# Fitting a nanobody to an HxlR-type helix-turn-helix protein

The surface this nanobody covers is mostly helical, with a few loop residues, and mixes leucines, alanines and a tyrosine with charged and polar side chains. It belongs to an HTH hxlR-type domain-containing protein from Alphaproteobacteria.

Target sequence: MKKNENNIKFHHSGETCPAFLALGLIANKWSVKILYALSHAGEKPLRFGEIQKLLGNITQRELSKHLREFERSGLVTRKAYPEVPPRVEYKLTRLGYSLKEPVDALSNWSQTYGAEVLKNRGLYEEKKS

Starting nanobody sequence: QVQLQESGGGLVQAGGSLRLSCTASGRIFSLLNMGWFRQAPGKDREFVAAINREGRTIDNAGSVKGRFTISRDNAKNTVYLQMNSLKPEDTAVYYCAAVLLGVLGLEEEYDYWGQGTQVTVSS

Computed backbone of the complex, before any changes:
């Protein structure tokens, strides 16, 4: 990407914090779940339907939207096979796979401490009422 | 849809042991976190134990006190609950549950549930 002060500053606010870019990629419940699923599938691509099942209640439209955005950002590759019906598979790129560690860290923290956070929220709401 | 089927329930005397199994369909089992819950008559469903996809476990120390061991065999798409030193208060319907991501001790976090298997512990 070619950077000059007029174009880059206007498009990116110039001093874009790398953490904000990363948060933008993963700060949606569906985005983090998709990346989590793809990163833990190993080297195996996942079919669209498999990703949808893993996420539970995501609609086809929502899943398509997120996968298209990941493809646009260079995080996944999409491969369609000429079968009847067509088989579509998704796989992380090297760049997409680099997000595994931050996603895992957030997921592990939530699995370890999430119940305590929810309990504290409940206690707070009880004291207010 | 992920389909979960429990088995191994039954009648056992206090102090005895049972091993529950839960088999899941599909090749995505190895990506899922698994949990066991139970519901005694007239009570709310409660957390028993969970195992993440990497094999780390948690249990409800207040109720089972390490008497129950959860394990998994991804090659067989199966999660197990080994229940030892059973007490009459362990009598309940035991449910297997699955989720990709969630707080594993909270039942509302799980997306898929089995039909349950009855465990009855006589005194």
């Amino acid at each position: 990407m070619k950077k000059n002060e007029n174009n880059i500053k206007f498009h990116h606010s110039g001093e874009t914090c790398p953490a904000f870019l990363a948060l933008g990629l993963i700060a949606n419940k569906w985005s983090v779940k998709i990346l989590y699923a793809l990163s833990h599938a190993g080297e195996k691509p996942l079919r669209f339907g498999e990703i949808q099942k893993l996420l539970g209640n995501i609609t086809q439209r929502e899943l398509s939207k997120h996968l298209r955005e990941f493809e646009r950002s260079g995080l996944v590759t999409r491969k369609a096979y000429p079968e009847v019906p067509p088989r579509v598979e998704y796989k992380l790129t090297r760049l997409g796979y680099s997000l595994k560690e931050p996603v895992d860290a957030l997921s592990n923290w939530s699995q370890t401490y999430g119940a305590e956070v929810l309990k504290n929220r409940g206690l707070y709401e009880e004291k207010k009422s | 849809q992920v389909q979960l089927q429990e088995s191994g329930g039954g009648l056992v005397q206090a102090g005895g042991s049972l091993r529950l199994s839960c088999t899941a369909s599909g090749r995505i089992f190895s990506l899922l976190n698994m949990g066991w819950f139970r519901q005694a008559p007239g009570k709310d469903r409660e957390f028993v134990a969970a195992i993440n996809r990497e094999g780390r476990t948690i249990d409800n120390a207040g109720s089972v006190k390490g008497r129950f061991t959860i394990s998994r065999d991804n090659a067989k798409n199966t999660v197990y609950l080994q229940m030892n030193s059973l007490k009459p208060e362990d009598t309940a319907v035991y449910y297997c549950a699955a989720v990709l991501l969630g707080v594993l001790g909270l039942e509302e976090e799980y997306d898929y549930w089995g039909q349950g298997t009855q465990v009855t512990v006589s005194s």

All structures and outcomes here are computed predictions, not measurements. Residues are numbered sequentially along each chain, without an antibody numbering scheme. Each round mutates the incumbent, the best design so far, and is compared with it.

## CDR1 and CDR2 on the target's helices

Q: Round 1 makes I28D in the binder's CDR1. What happens?

A: Predicted binding is far weaker, and the starting design stays. Binder Ile28 lies against the target's Glu50 and Leu54, whereas with aspartate the nanobody finds no reliable placement. A carboxylate probably suits neither neighbor, since one is acidic and the other hydrophobic.

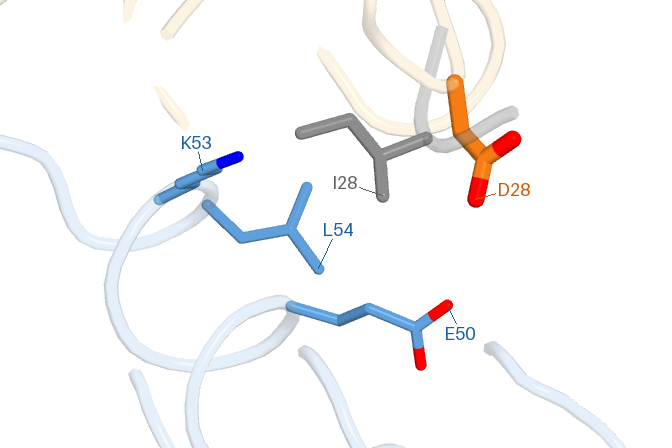
I28D near target Glu50, Lys53 and Leu54, with the old side chain gray, the new one orange and target residues blue. In every panel, a dashed line is a polar contact in that particular model; only those that persist from model to model count as bonds in the text.

Q: How does R53H, in CDR2, fare in round 2?

A: Predicted binding is stronger, and this becomes the incumbent. Binder Arg53 rests on target Tyr36 and His40 and hydrogen-bonds to His40. Histidine touches both and hydrogen-bonds to Tyr36, while the backbone of binder Gly102 gains a hydrogen bond to target Gln111. A compact polar ring may fit this aromatic pair better than a long charged chain.

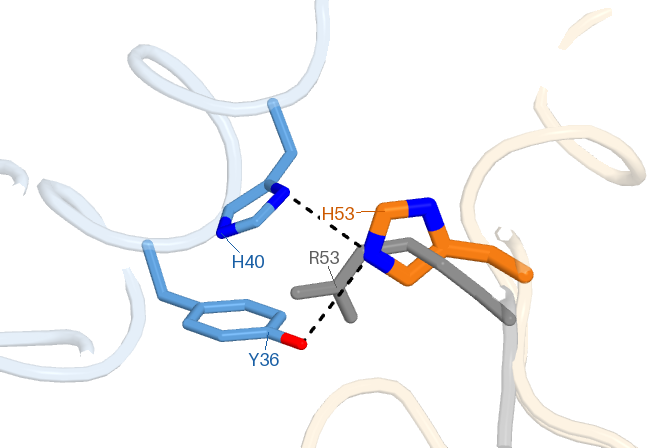
R53H beside target Tyr36 and His40.

## The end of CDR3

Q: Round 3 puts Y112P into CDR3. What is the effect?

A: The design is predicted to bind far more weakly and is dropped. Binder Tyr112 hydrogen-bonds to the backbone of target Lys53 and leans on Gly56, but proline makes no lasting contact. Binder His53, Leu100 and Asp111 also lose packing against target Tyr36, Ala37 and Gly56, respectively, so proline's rigid backbone may disturb the loop.

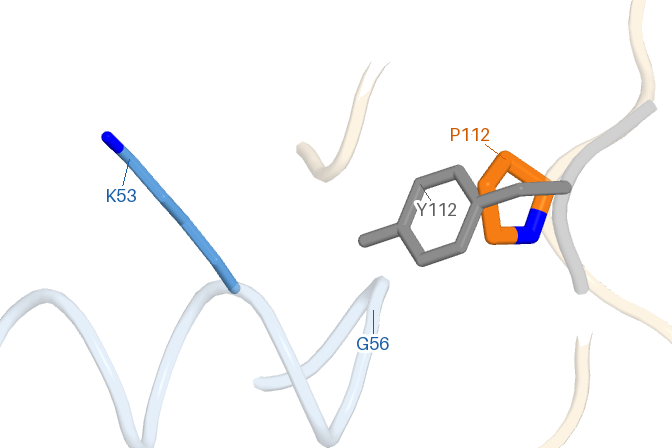
Y112P with target Lys53 and Gly56.

Q: What about Y112I at the same position, in round 4?

A: Predicted binding weakens, and tyrosine stays. Isoleucine still touches target Gly56 but loses the hydrogen bond to Lys53. Binder Asp111 gains a salt bridge to target Lys33, while binder His53 loses its packing and Gly102 its hydrogen bond. Nonpolar contact alone seems a poor substitute for tyrosine's reach and hydroxyl group.

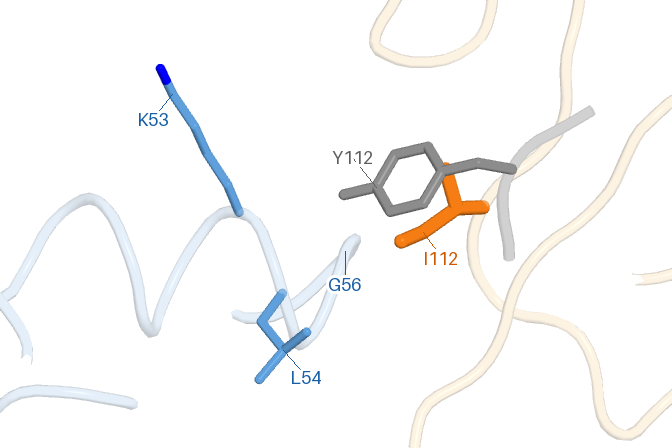
Y112I with target Lys53, Leu54 and Gly56.

## The margins of the interface

Q: What does G105R, in the middle of CDR3, do in round 5?

A: It strengthens predicted binding and is carried forward. Neither glycine nor arginine at binder position 105 stays in touch with the target, so the contacts do not explain the gain. Replacing a flexible glycine could steady the loop, but that is conjecture.

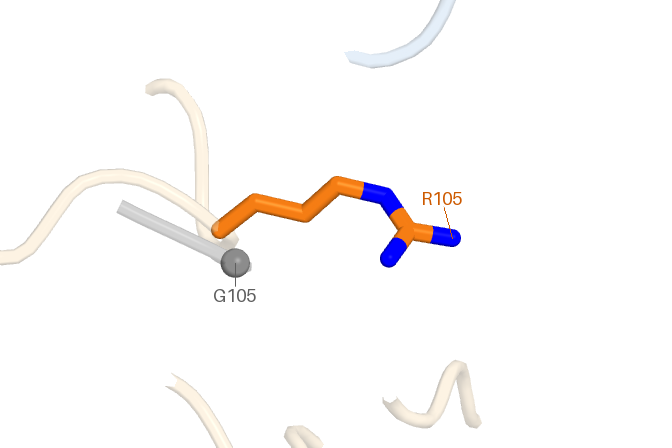
G105R, with no target residue close enough to draw.

Q: Round 6 makes E108S, further along CDR3. Does it matter?

A: Predicted binding is about the same, so the incumbent stands. Binder Glu108 has no regular partner on the target, and neither does serine. The negative charge here appears to contribute little.

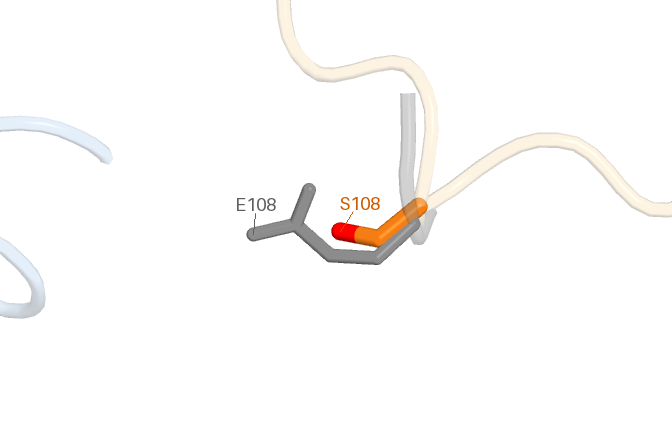
E108S, with no target residue near enough to be shown.

Q: How does round 7's I58H, in CDR2, compare?

A: There is little change in predicted binding, and the mutation is not kept. Binder Ile58 has no consistent target contact in the incumbent, whereas histidine reaches target Gln111. An added contact at the margin need not improve a design.

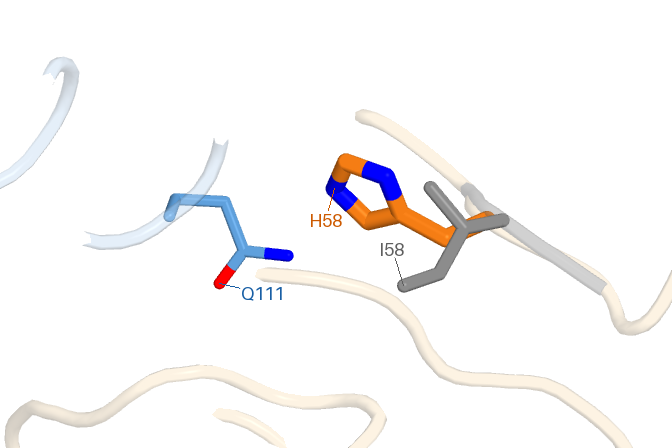
I58H beside target Gln111.

## Around the target's Leu54 and Tyr36

Q: Round 8 makes L32V in CDR1. What follows?

A: Weaker predicted binding follows, so leucine remains. Binder Leu32 sits against target Leu54, which the shorter valine only grazes. Binder Ile28 also loses its contact with target Lys53. Both side chains are hydrophobic, so the likely difference is reach.

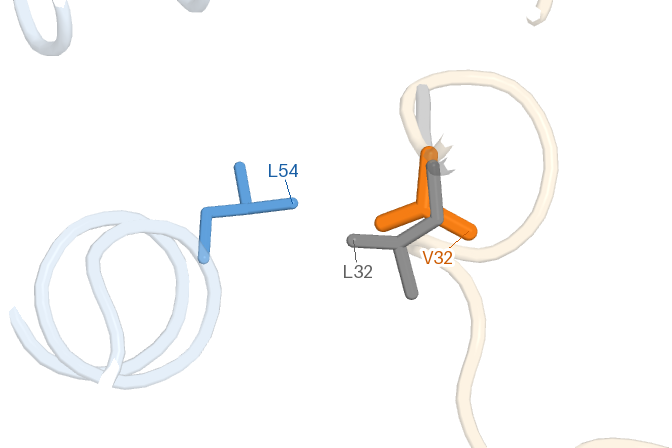
L32V beside target Leu54.

Q: What comes of L100R, in CDR3, in round 9?

A: Predicted binding is much weaker, and the incumbent is unchanged. Binder Leu100 nestles among target Lys33, Tyr36, Ala37 and Leu54. With arginine, no dependable bound arrangement emerges. A long, positive side chain is probably hard to bury in this largely nonpolar spot, especially beside a lysine.

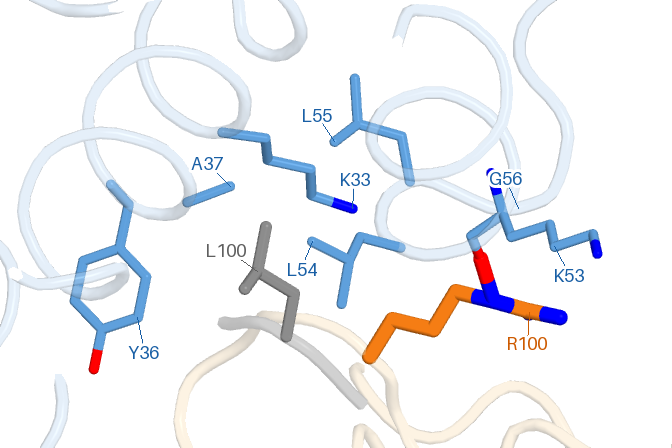
L100R among target residues including Lys33, Tyr36, Ala37 and Leu54.

Q: Round 10 returns to CDR2 with H53Y. How does it do?

A: Predicted binding is weaker, so histidine is retained. In the current incumbent, binder His53 touches and hydrogen-bonds to both target Tyr36 and His40. Tyrosine keeps its interactions with His40 but loses those with Tyr36. The smaller ring, with its two nitrogens, seems better shaped to serve both partners.

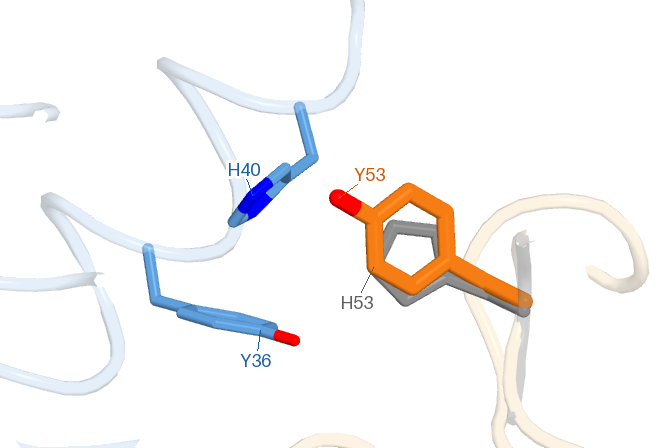
H53Y beside target Tyr36 and His40.

Q: What is the result of L101M, in CDR3, in round 11?

A: Predicted binding holds roughly level, and the incumbent stays. Binder Leu101 rests on target Tyr36, while methionine spreads across target Val32, Lys33, Tyr36 and Ser107. A flexible hydrophobic chain is apparently tolerated, but its wider reach brings no clear benefit.

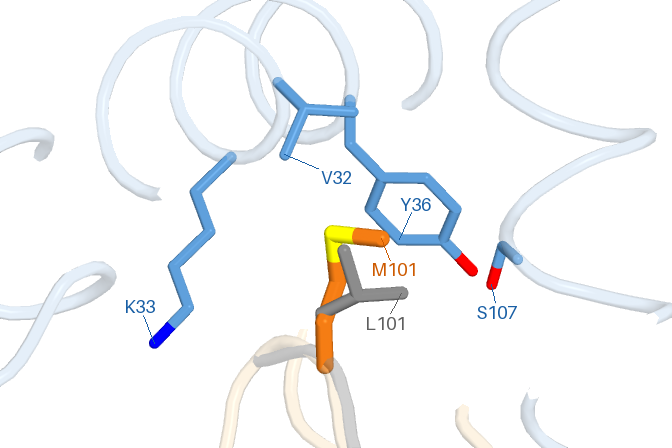
L101M with target Val32, Lys33, Tyr36 and Ser107.

Q: And L101F, in round 12?

A: Predicted binding comes out weaker, and the mutation is discarded. Phenylalanine keeps leucine's contact with target Tyr36 and adds Lys33 and Ser107, while binder Val103 picks up target Ser110. These gains do not explain the decline, though a rigid ring may settle less easily than leucine or methionine.

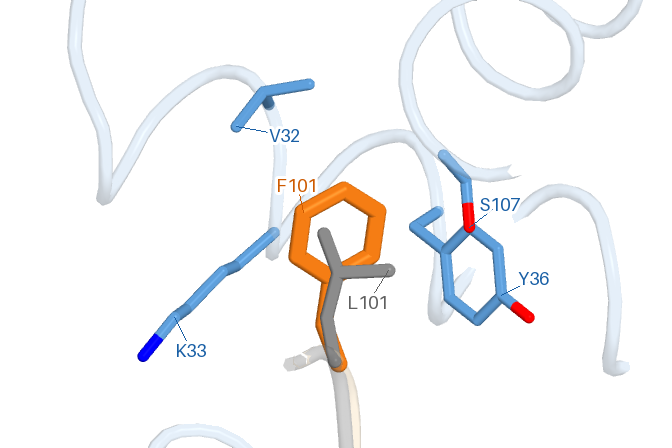
L101F with target Val32, Lys33, Tyr36 and Ser107.

Q: Round 13 makes L100H in CDR3. Where does that lead?

A: It leads to weaker predicted binding, so leucine stays. Histidine keeps leucine's contacts with target Lys33, Tyr36, Ala37 and Leu54 and adds hydrogen bonds to the backbone of Lys33 and Ala37. Binder Val103 also reaches target Ser110. The new bonds may not repay the cost of taking a polar ring out of water.

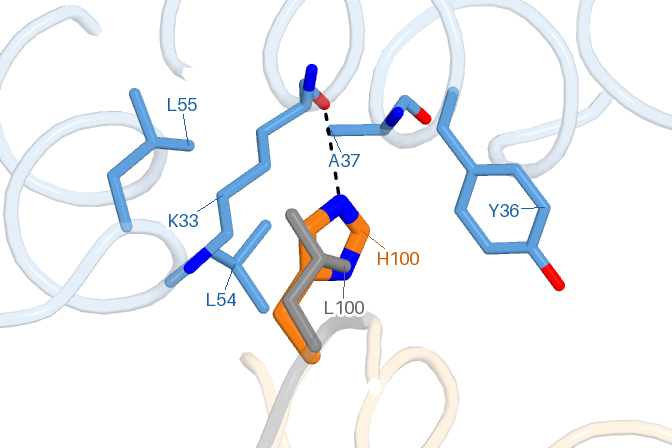
L100H among target Lys33, Tyr36, Ala37, Leu54 and Leu55.

Q: Round 14 pairs mutations in CDR1 and CDR3, L31V/L100I. How do they fare together?

A: Predicted binding is far weaker, and neither is kept. Binder Leu31 covers target His40, Ala41, Leu46 and Leu54, and valine misses Leu46. Isoleucine at binder position 100 keeps target Lys33 and Leu54 but trades Tyr36 and Ala37 for Leu55. Contacts shift elsewhere too: binder Asp111, for example, leaves target Gly56 and forms a salt bridge with Lys33. Side chains that branch near the backbone may fit poorly, but the blame cannot be divided between them.

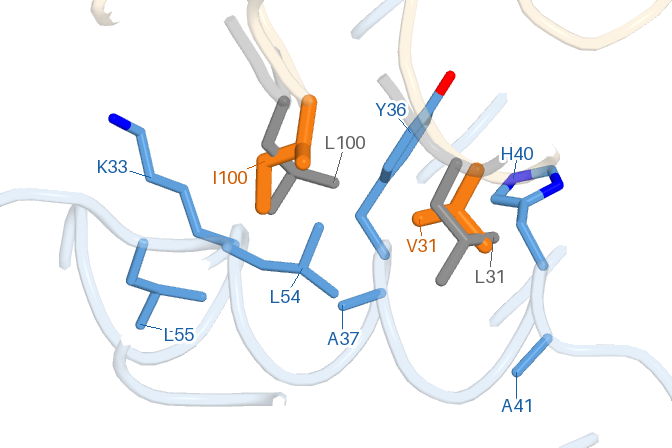
L31V/L100I with target residues including Tyr36, Ala37, His40, Leu54 and Leu55.

## The Gln111 helix and the Leu54 patch

Q: Round 15 combines N52Q/V103I, in CDR2 and CDR3. What happens?

A: The pair gives stronger predicted binding and joins the incumbent. Binder Asn52 has no stable target contact, while glutamine just brushes target Gln111. Binder Val103 touches target Gly114 and Ala115, and isoleucine only Gly114. Binder Ile58 also comes to rest on target Gln111. The slightly larger side chains may seat the nanobody better on this helix, but neither can be credited alone.

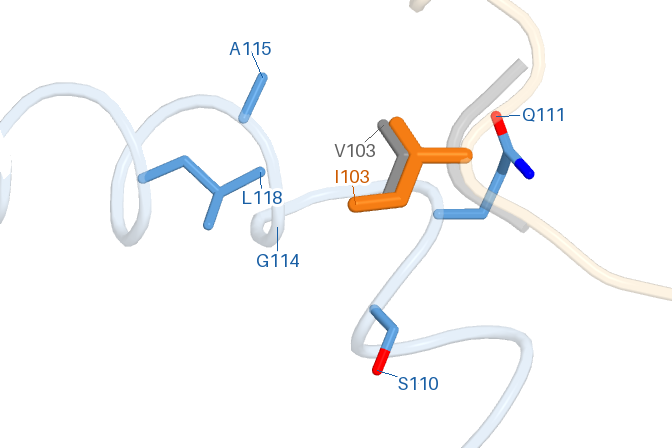
V103I with target Ser110, Gln111, Gly114, Ala115 and Leu118.

Q: What does L32M/Y112N, in CDR1 and CDR3, do in round 16?

A: It weakens predicted binding, and both mutations are set aside. Methionine at binder position 32 touches target Leu54, as leucine does. Asparagine loses binder Tyr112's hydrogen bond to target Lys53 and its contact with Gly56, and binder Asp111 leaves Gly56 too. The earlier substitutions at 112 make tyrosine's loss the likelier cause, though methionine is not tested alone.

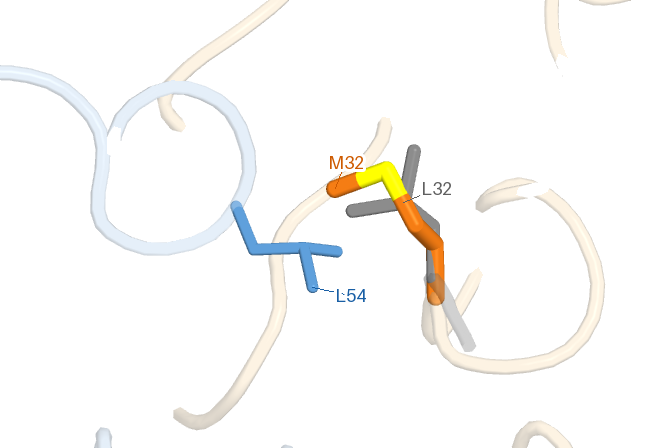
L32M beside target Leu54.

Q: How does L31D, in CDR1, turn out in round 17?

A: Predicted binding becomes far weaker, so the incumbent holds. Aspartate forms a salt bridge with target Lys44 and still touches Leu54, but gives up binder Leu31's contacts with target His40, Ala41 and Leu46. An exposed charge pair probably cannot make up for uncovering this hydrophobic patch.

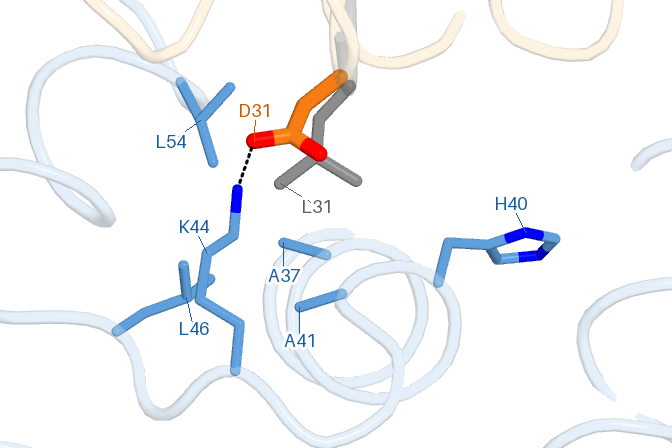
L31D with target residues including His40, Ala41, Lys44, Leu46 and Leu54.

Q: Round 18 makes I103A in CDR3. What is the outcome?

A: The nanobody is predicted to bind more weakly, and isoleucine stays. Binder Ile103 lies on target Gly114, whereas alanine only skims Gln111. Target Gln111 loses its hydrogen bonds to the backbone of binder Gly102 and Leu104, and its contact with binder Ile58. Binder Gln52 gains a hydrogen bond to it, and binder Leu101 reaches target Ser107. Bulk at 103 probably helps hold the loop in place along the helix.

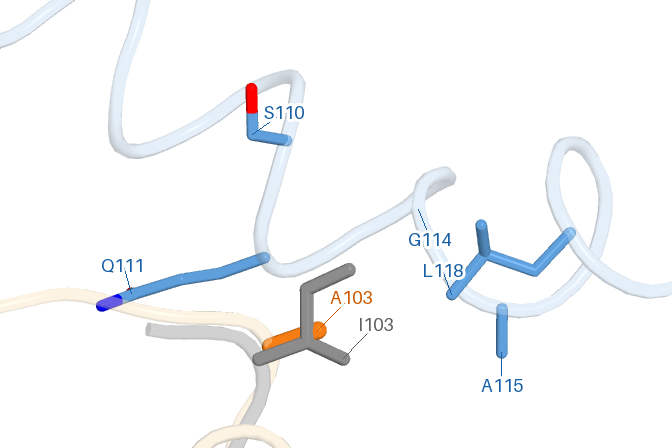
I103A with target Ser110, Gln111, Gly114, Ala115 and Leu118.

## What this target wants from a binder

The best design is the incumbent from round 15, carrying N52Q/R53H/V103I/G105R. Its predicted binding is far stronger than the starting nanobody's, and its interface is modelled with confidence.

Final nanobody sequence: QVQLQESGGGLVQAGGSLRLSCTASGRIFSLLNMGWFRQAPGKDREFVAAIQHEGRTIDNAGSVKGRFTISRDNAKNTVYLQMNSLKPEDTAVYYCAAVLLGILRLEEEYDYWGQGTQVTVSS

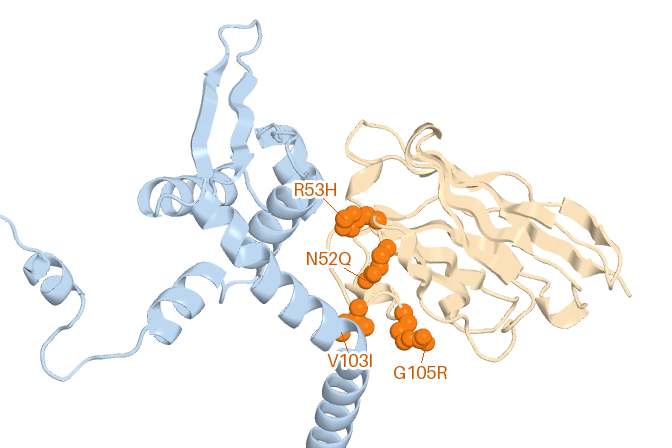
The whole final complex, with the target pale blue, the binder pale orange and side chains that differ from the start as orange spheres.

The predictions favor a hydrophobic core around the target's Leu54, made from binder Ile28, Leu31, Leu32 and Leu100. Leu31 extends that cover to target His40, Ala41 and Leu46, and Leu100 to Lys33, Tyr36 and Ala37. At binder position 101, leucine and methionine do about equally well.

Around this core, they favor histidine at binder position 53, bridging target Tyr36 and His40, and tyrosine at 112, reaching the backbone of target Lys53. A sizeable aliphatic side chain at binder position 103 suits target Gly114 and appears to support the loop's backbone hydrogen bonds to target Gln111. Binder Arg105 is favored for reasons the contacts do not reveal, while Gln52 is supported only together with Ile103.

The predictions argue against acidic residues at binder positions 28 and 31, charged or polar ones at 100, shorter side chains at 32 and 103, larger rings at 53 and 101, and replacing Tyr112, especially with proline. Here, a new salt bridge or hydrogen bond does not appear to be worth giving up a well-fitted leucine.